# Substitutions in a nanobody directed at a Mucilaginibacter transcriptional regulator

The target was a Mucilaginibacter transcriptional regulator, or possibly one domain of it: MSEIKHITDFFGQAQADKRLGRVHLSLCMALSTYWQANHCRMPFRVTRKRLMELARIYSTATYHKCIKEMVAFGYIEYKPNYNYYKGTQVRLLSLN

The starting nanobody, numbered sequentially along its chain, was: QVQLVESGGGLVQAGGSLRLSCAASGRTSSDYDLGWFRQAPGKEREFVAVVYWIGSSSDYAHSVKGRFTISRDNAKNTVYLQMNSLKPEDTAVYYCAVLEPDEDDTQVKYWGQGTQVTVSS

Co-folded model of the target and the binder:
Amino acid sequence: MSEIKHITDFFGQAQADKRLGRVHLSLCMALSTYWQANHCRMPFRVTRKRLMELARIYSTATYHKCIKEMVAFGYIEYKPNYNYYKGTQVRLLSLN
Amino acid sequence: QVQLVESGGGLVQAGGSLRLSCAASGRTSSDYDLGWFRQAPGKEREFVAVVYWIGSSSDYAHSVKGRFTISRDNAKNTVYLQMNSLKPEDTAVYYCAVLEPDEDDTQVKYWGQGTQVTVSS
């Protein structure tokens, strides 16, 4: 299964999911940018500040709500890490 | 504004166990990470364990990994530290902490007053 099919399925499912709004889709776009920058490999490291900037999310409360929903709905794995060398790790999930 | 109240400290023999509790009270407007730090006499305060705002995930200092277990009860806004196989070097004042989640530089927002743990040989 190619990474292109994986990310296409991810966006297709997200765009069709009525539970996801504009902010969730913007977050999906920002996450795909990180994925591409990590040579289309998973998991990939994010920082909250940079990810919020790319997604145009301006409050931490909105960010946390969106992340929780994306995890609960099965779109991502999100693993915070206290060790700053490892950082927060994200995996985009297939809903097939 | 959040207030942190630790309990469960005391004197225990080496090899023994203690369970620390920390109740967070007051109004919070966002999710937070909960942690434990400790400070031995004459040393800097050091990280012990953290339980994150999402995914029930946690991390530990290498010196306590496998012996200590952190957990949280979100309904009670309480964090616990189960300390097993205690050693004299675990002797310290243990501090409960609320941490800002997902910060690039880890910053403690609120500290508890601390509870003494003494492990006799």
């Amino acid at each position: 299964m190619s990474e292109i099919k994986h990310i296409t399925d991810f966006f297709g499912q997200a765009q069709a999911d009525k539970r996801l709004g504009r902010v969730h889709l913007s977050l999906c776009m920002a996450l795909s940018t990180y994925w591409q920058a990590n040579h289309c490999r998973m998991p990939f490291r994010v920082t909250r500040k940079r990810l919020m900037e790319l997604a145009r999310i301006y409050s931490t409360a909105t960010y946390h709500k969106c992340i929780k929903e994306m995890v609960a709905f099965g779109y991502i794995e999100y693993k915070p890490n206290y060790n700053y060398y490892k950082g927060t790790q994200v995996r985009l999930l297939s809903l097939n | 504004q959040v207030q942190l109240v630790e309990s469960g400290g005391g004197l225990v023999q080496a090899g023994g166990s203690l369970r620390l509790s920390c109740a967070a009270s007051g109004r919070t407007s966002s999710d937070y990470d909960l942690g434990w730090f400790r400070q031995a006499p004459g040393k800097e305060r050091e990280f012990v364990a953290v339980v994150y705002w999402i995914g029930s995930s946690s991390d530990y200092a290498h010196s306590v990994k496998g012996r200590f277990t952190i957990s949280r009860d979100n309904a009670k806004n309480t964090v616990y530290l189960q300390m097993n196989s205690l050693k004299p070097e675990d002797t310290a004042v243990y501090y409960c902490a609320v941490l800002e989640p997902d910060e690039d530089d880890t910053q403690v927002k609120y500290w508890g007053q601390g509870t003494q743990v003494t492990v006799s040989s």

The site comprised target helix residues R48, Y63, H64, I67, K68, V71, Y84 and Y85, strand residues Y78, K79 and T88, and the loop from P80 to Y82 and N83. Initially, binder W53 and I54 lay against target I67, K68 and Y78, while binder F47, V50, Y52, D59 and T106 surrounded target Y82. Binder D31 and E103 formed salt bridges with target K68 and R48, respectively. All structures and effects on binding were computed rather than measured.

Each variant carried substitutions in the binder and was compared with its parent, the best design up to that point.

(1) V50I with D102Y left the predicted hold on the target about as it was. I50 met target Y82 as valine had. Y102 gave up the aspartate's hydrogen bonds to target R48 and Y78, and binder E103 lost its salt bridge. A new backbone hydrogen bond from binder D31 to target H64 may have partly compensated. The parent was retained.

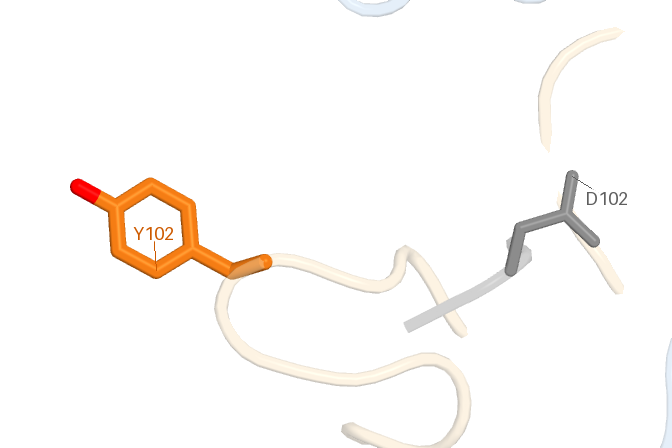
D102Y, with the parent laid onto the new pose, the old side chain gray and the new orange; target residues, elsewhere blue, are too distant to appear. The close-ups each come from a single predicted structure, whose polar contacts are dashed; the discussion ignores those that don't recur across predictions.

(2) The Y52N variant showed far poorer predicted binding. The tyrosine had rested on target P80, N81 and Y82 and hydrogen-bonded to the Y82 backbone. The variant could not be placed reliably; asparagine was presumably too small and polar to cover this loop.

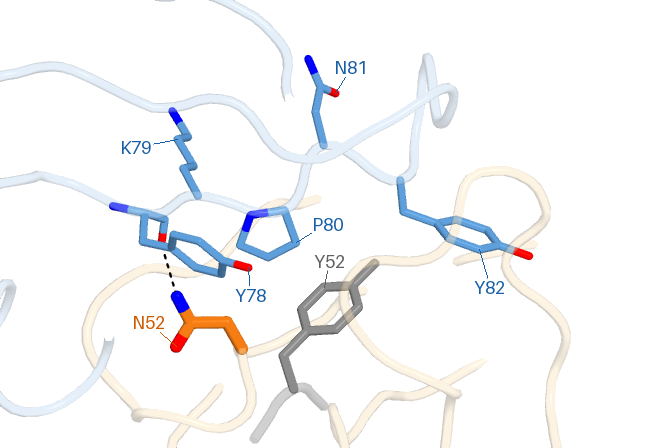
Y52N beside target Y78, K79, P80, N81 and Y82.

(3) When D31Y was modeled, the complex was destabilized. Tyrosine removed the charge that had paired with target K68, a plausible cause, although the variant's own contacts remained uncertain.

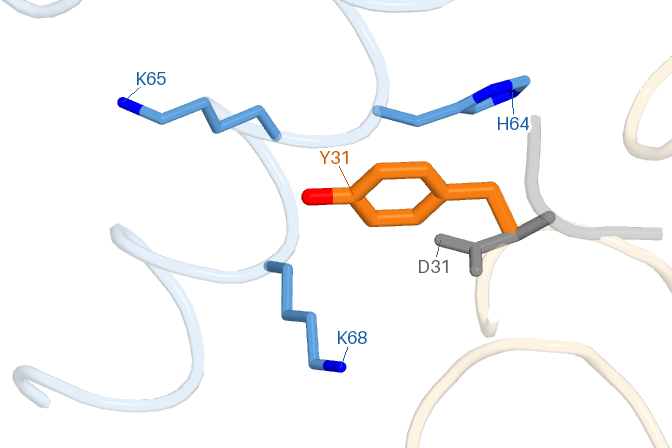
D31Y with target H64, K65 and K68.

(4) With E100P and E103L, the binder was predicted to grip the target far worse. E100 had lacked a stable target partner, whereas E103 had paired with target R48. No dependable pose emerged. Leucine cannot form that salt bridge, and proline may have distorted CDR3, but their effects were not separated.

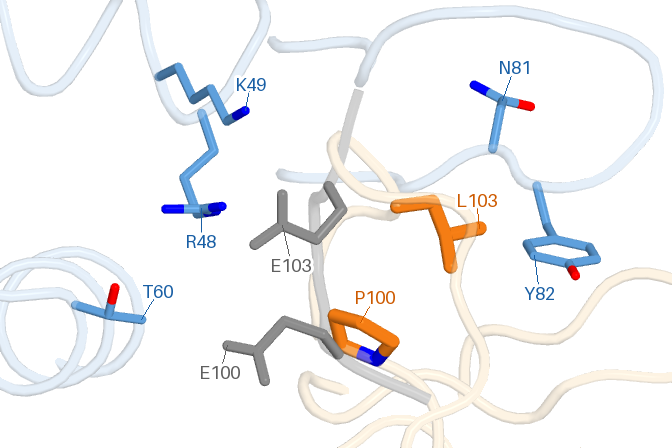
E100P and E103L with target R48, K49, T60, N81 and Y82.

(5) The interaction made by the D102E variant gained predicted strength. Glutamate kept the contact with target R48 and the hydrogen bond to target Y78, and now also lay against Y78 and hydrogen-bonded to target T88. Its longer reach apparently outweighed losing a backbone hydrogen bond to R48 and the contact of binder P101 with target H64. This variant became the parent.

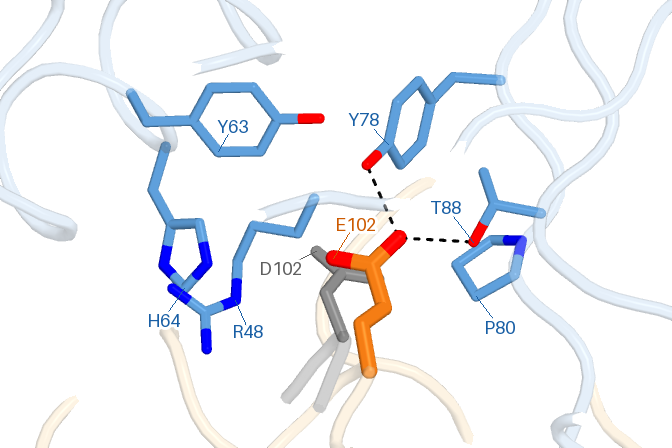
D102E among target R48, Y63, H64, Y78, P80 and T88.

(6) S30D with E100D was predicted to give a worse binder. D30 turned a hydrogen bond with target K68 into a salt bridge, while position 100 still made no consistent target contact. Binder E102, however, lost its hydrogen bond to target T88, which may have contributed.

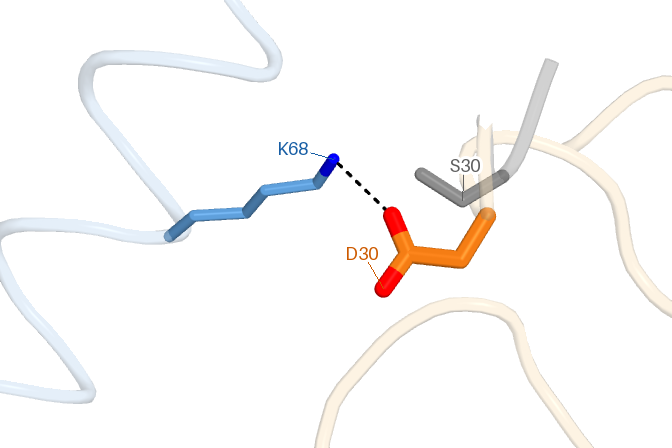
S30D beside target K68.

(7) Y52N, now made alongside the inherited E102, left the predicted hold far looser. The tyrosine's contacts with target P80, N81 and Y82 again gave way to an uncertain pose, suggesting that the improved CDR3 could not make up for the ring.

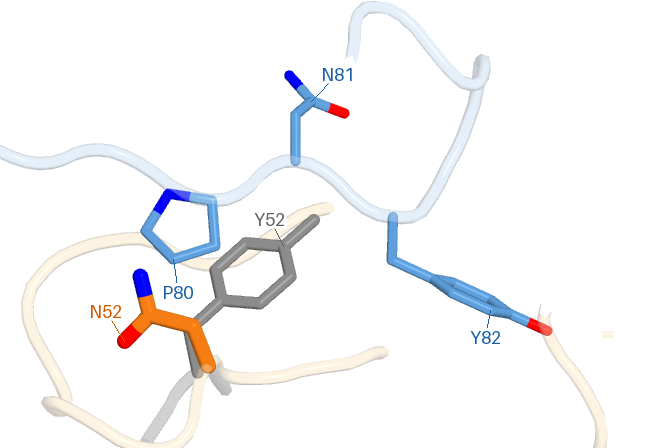
Y52N with target P80, N81 and Y82.

(8) The variant carrying Y52L and D59Y showed far poorer computed binding. In the parent, Y52 covered the target loop, while D59 only grazed target N81 and Y82. The new contacts could not be established. Leucine may have been a poor replacement for a flat ring, or Y59 may have crowded the loop.

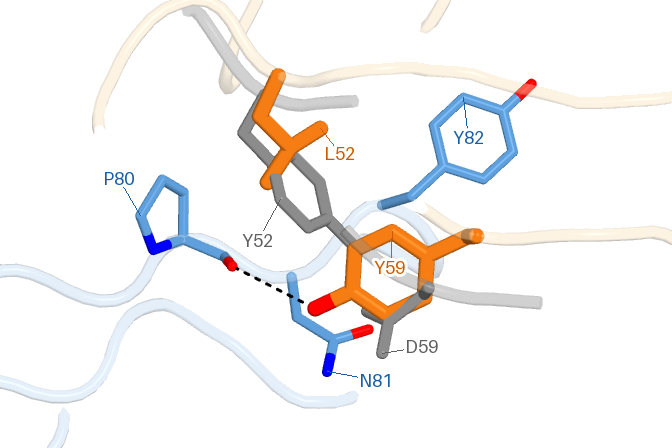
Y52L and D59Y with target P80, N81 and Y82.

(9) When E100D was modeled alone, the complex was greatly destabilized. The contacts did not explain this, since E100 had no lasting target partner and the variant had no reliable pose. The result did suggest that E100D, rather than S30D, had been the liability in variant 6.

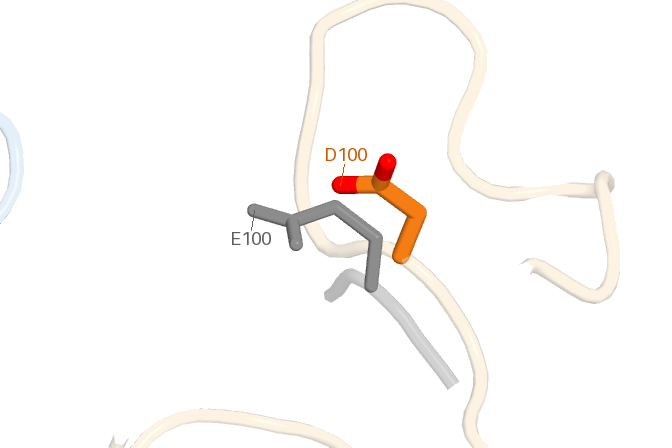
E100D, with no target residue near enough to be drawn.

(10) With E103T and D104E, the binder was predicted to grip better. T103 surrendered the salt bridge to target R48, but binder E100 took it over, and the backbone of binder P101 hydrogen-bonded to the same arginine. Whereas D104 had only brushed target K49, E104 lay against target Y84 and hydrogen-bonded to target Y85. Either substitution could have driven the gain, and both were carried forward.

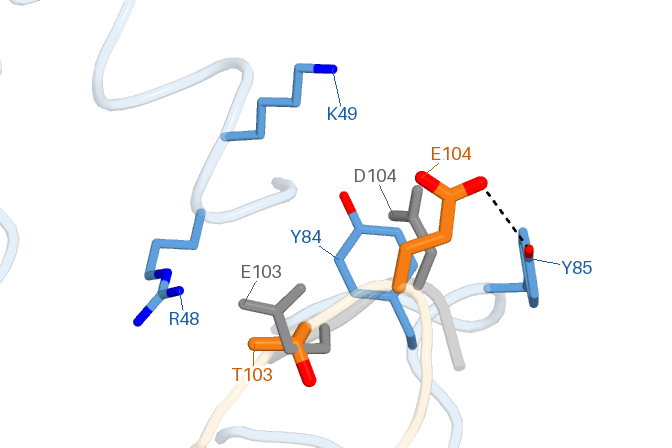
E103T and D104E with target R48, K49, Y84 and Y85.

(11) The interaction made by the variant with P101E and E104W lost predicted strength. E101 formed a salt bridge with target R48 and a hydrogen bond with target H64, and W104 spread over target Y82, N83, Y84 and G87. However, the binder shifted, breaking the links from its E100 to target R48, E102 to target Y78 and position 104 to target Y85. The new contacts apparently did not repay these losses.

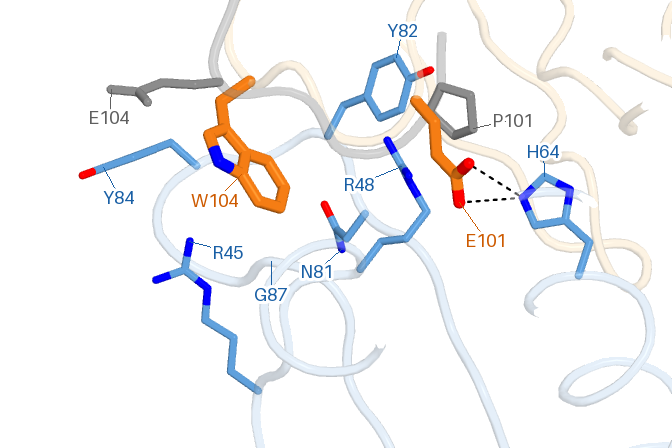
P101E and E104W near target R48, H64, Y82, Y84 and G87, with the parent laid onto the new pose.

(12) P101F was expected to make a worse binder. The proline's backbone hydrogen bond to target R48 disappeared, and phenylalanine settled against target N81 and Y82. Binder Y52 and T106 lost their packing with Y82, suggesting that the new ring competed for an occupied surface.

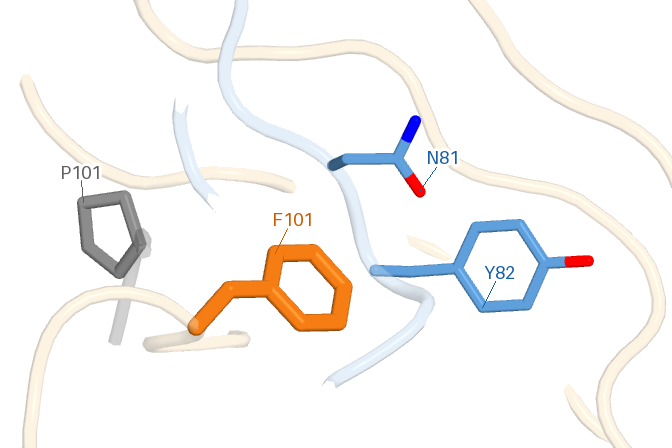
P101F near target N81 and Y82, with the parent laid onto the new pose.

(13) D31S with Y52R left the computed hold far looser. Together they removed the acid facing target K68 and the ring covering target P80 to Y82. No trustworthy arrangement was found, and either loss could have been responsible.

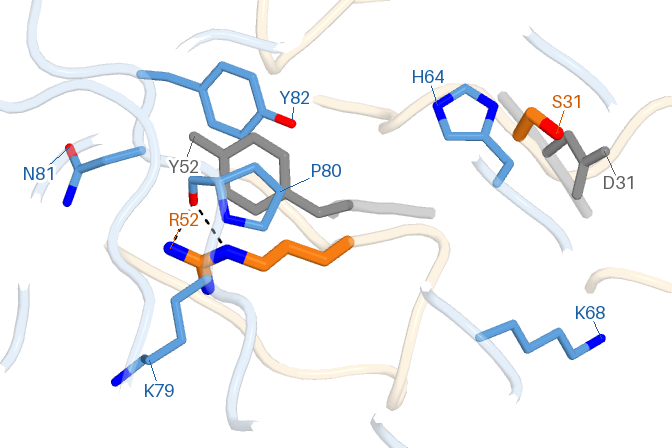
D31S and Y52R with target H64, K68 and K79 to Y82.

(14) The variant carrying D59Q and E100W showed far poorer predicted binding. Q59 gained a hydrogen bond to the backbone of target Y82, but W100 scarcely reached that residue. Target R48 lost both its salt bridge with binder E100 and its hydrogen bond with binder P101, a likely source of the decline.

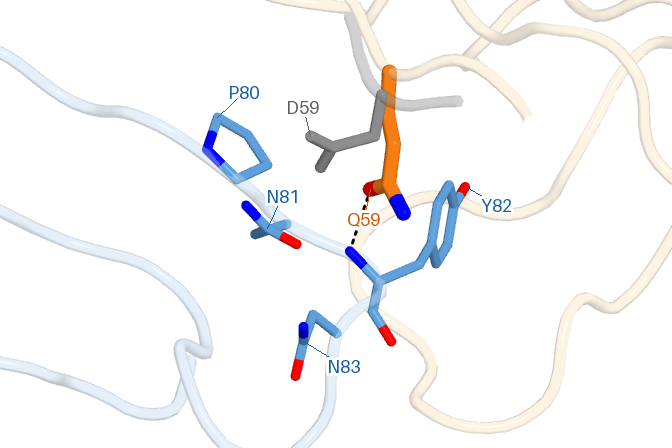
D59Q beside target P80, N81, Y82 and N83.

(15) When D59N and E102R were modeled, the complex was strongly destabilized. D59 had made little contact, but E102 had fitted against target R48, Y78 and P80, with hydrogen bonds to target Y78 and T88. Arginine there might have been repelled by R48, although the pose was too uncertain to tell.

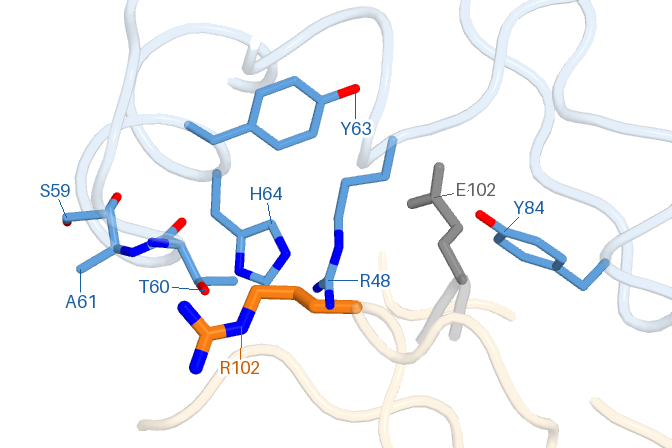
E102R near target R48, Y63, H64 and Y84, with the variant laid onto the parent's pose.

(16) With Y52H and D59P, the binder was predicted to grip worse. H52 still touched target P80 and Y82, but lacked the tyrosine's contact with target N81 and its hydrogen bond to the Y82 backbone. P59 leaned on Y82. The smaller ring seemed to fill the tyrosine's role only partly, though proline may also have carried a cost.

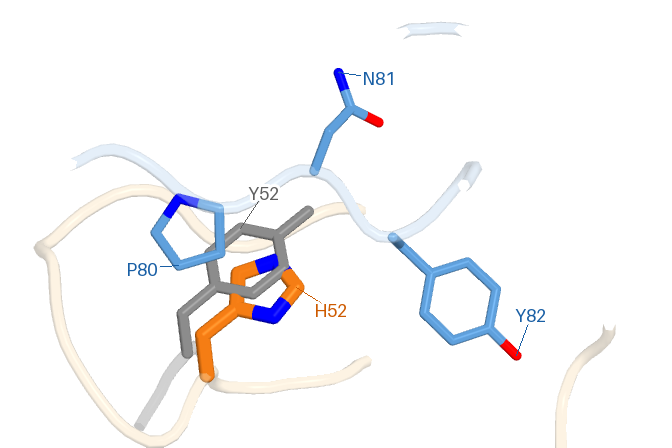
Y52H with target P80, N81 and Y82.

(17) The interaction made by the variant with V50L and D59R lost much of its predicted strength. L50 stayed on target Y82, while R59 found no steady partner. Binder D33 and E102 gained contacts with Y82, but binder F47 lost its own, and binder E104 no longer lay against target Y84. Added bulk or reversed charge may have disturbed the fit.

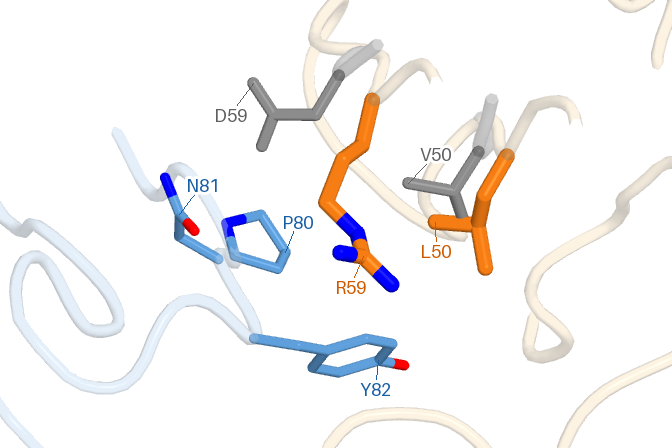
V50L and D59R with target P80, N81 and Y82.

(18) S30D with Y52F was predicted to give a better binder. D30, like the serine, only skimmed target K68. F52 kept the ring's contacts with target P80, N81 and Y82 but lost the hydrogen bond to the Y82 backbone. Binder D59 now bonded to that backbone and lay against Y82. The hydroxyl thus appeared dispensable, although neither substitution was isolated. Both were kept.

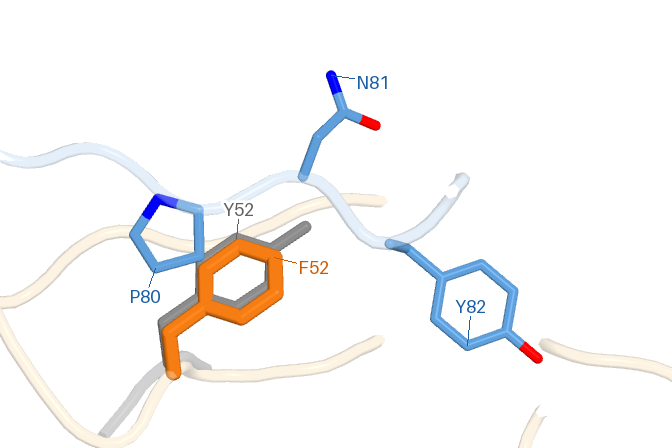
Y52F with target P80, N81 and Y82.

The best design overall combined S30D, Y52F, D102E, E103T and D104E, and was predicted to bind far better than the starting nanobody: QVQLVESGGGLVQAGGSLRLSCAASGRTSDDYDLGWFRQAPGKEREFVAVVFWIGSSSDYAHSVKGRFTISRDNAKNTVYLQMNSLKPEDTAVYYCAVLEPETEDTQVKYWGQGTQVTVSS

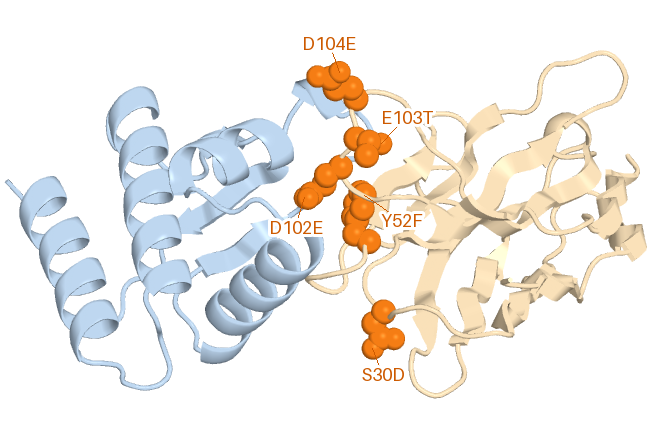
The final complex, with the target pale blue, the binder pale orange and side chains that differ from the start as orange spheres.

The predictions favored a six-membered aromatic ring at binder position 52, covering target P80 to Y82, with binder F47, V50, D59 and T106 gathered around Y82. The hydrophobic binder residues W53 and I54 covered the patch around target I67 and Y78, but were never varied. Elsewhere, the favored designs carried well-placed acids: D31 facing target K68, E100 facing target R48, E102 reaching target Y78 and T88, and E104, introduced together with T103, lying against target Y84. Length appeared to matter as well as charge, since glutamate outperformed aspartate at both 100 and 102.

The predictions disfavored variants with a non-aromatic residue at binder position 52, arginine at 59 or 102, or a replacement for D31, E100 or P101, although several of these substitutions were seen only in pairs. Large aromatic residues added to CDR3 never improved predicted binding, perhaps because their new contacts came at the expense of existing bonds to target R48.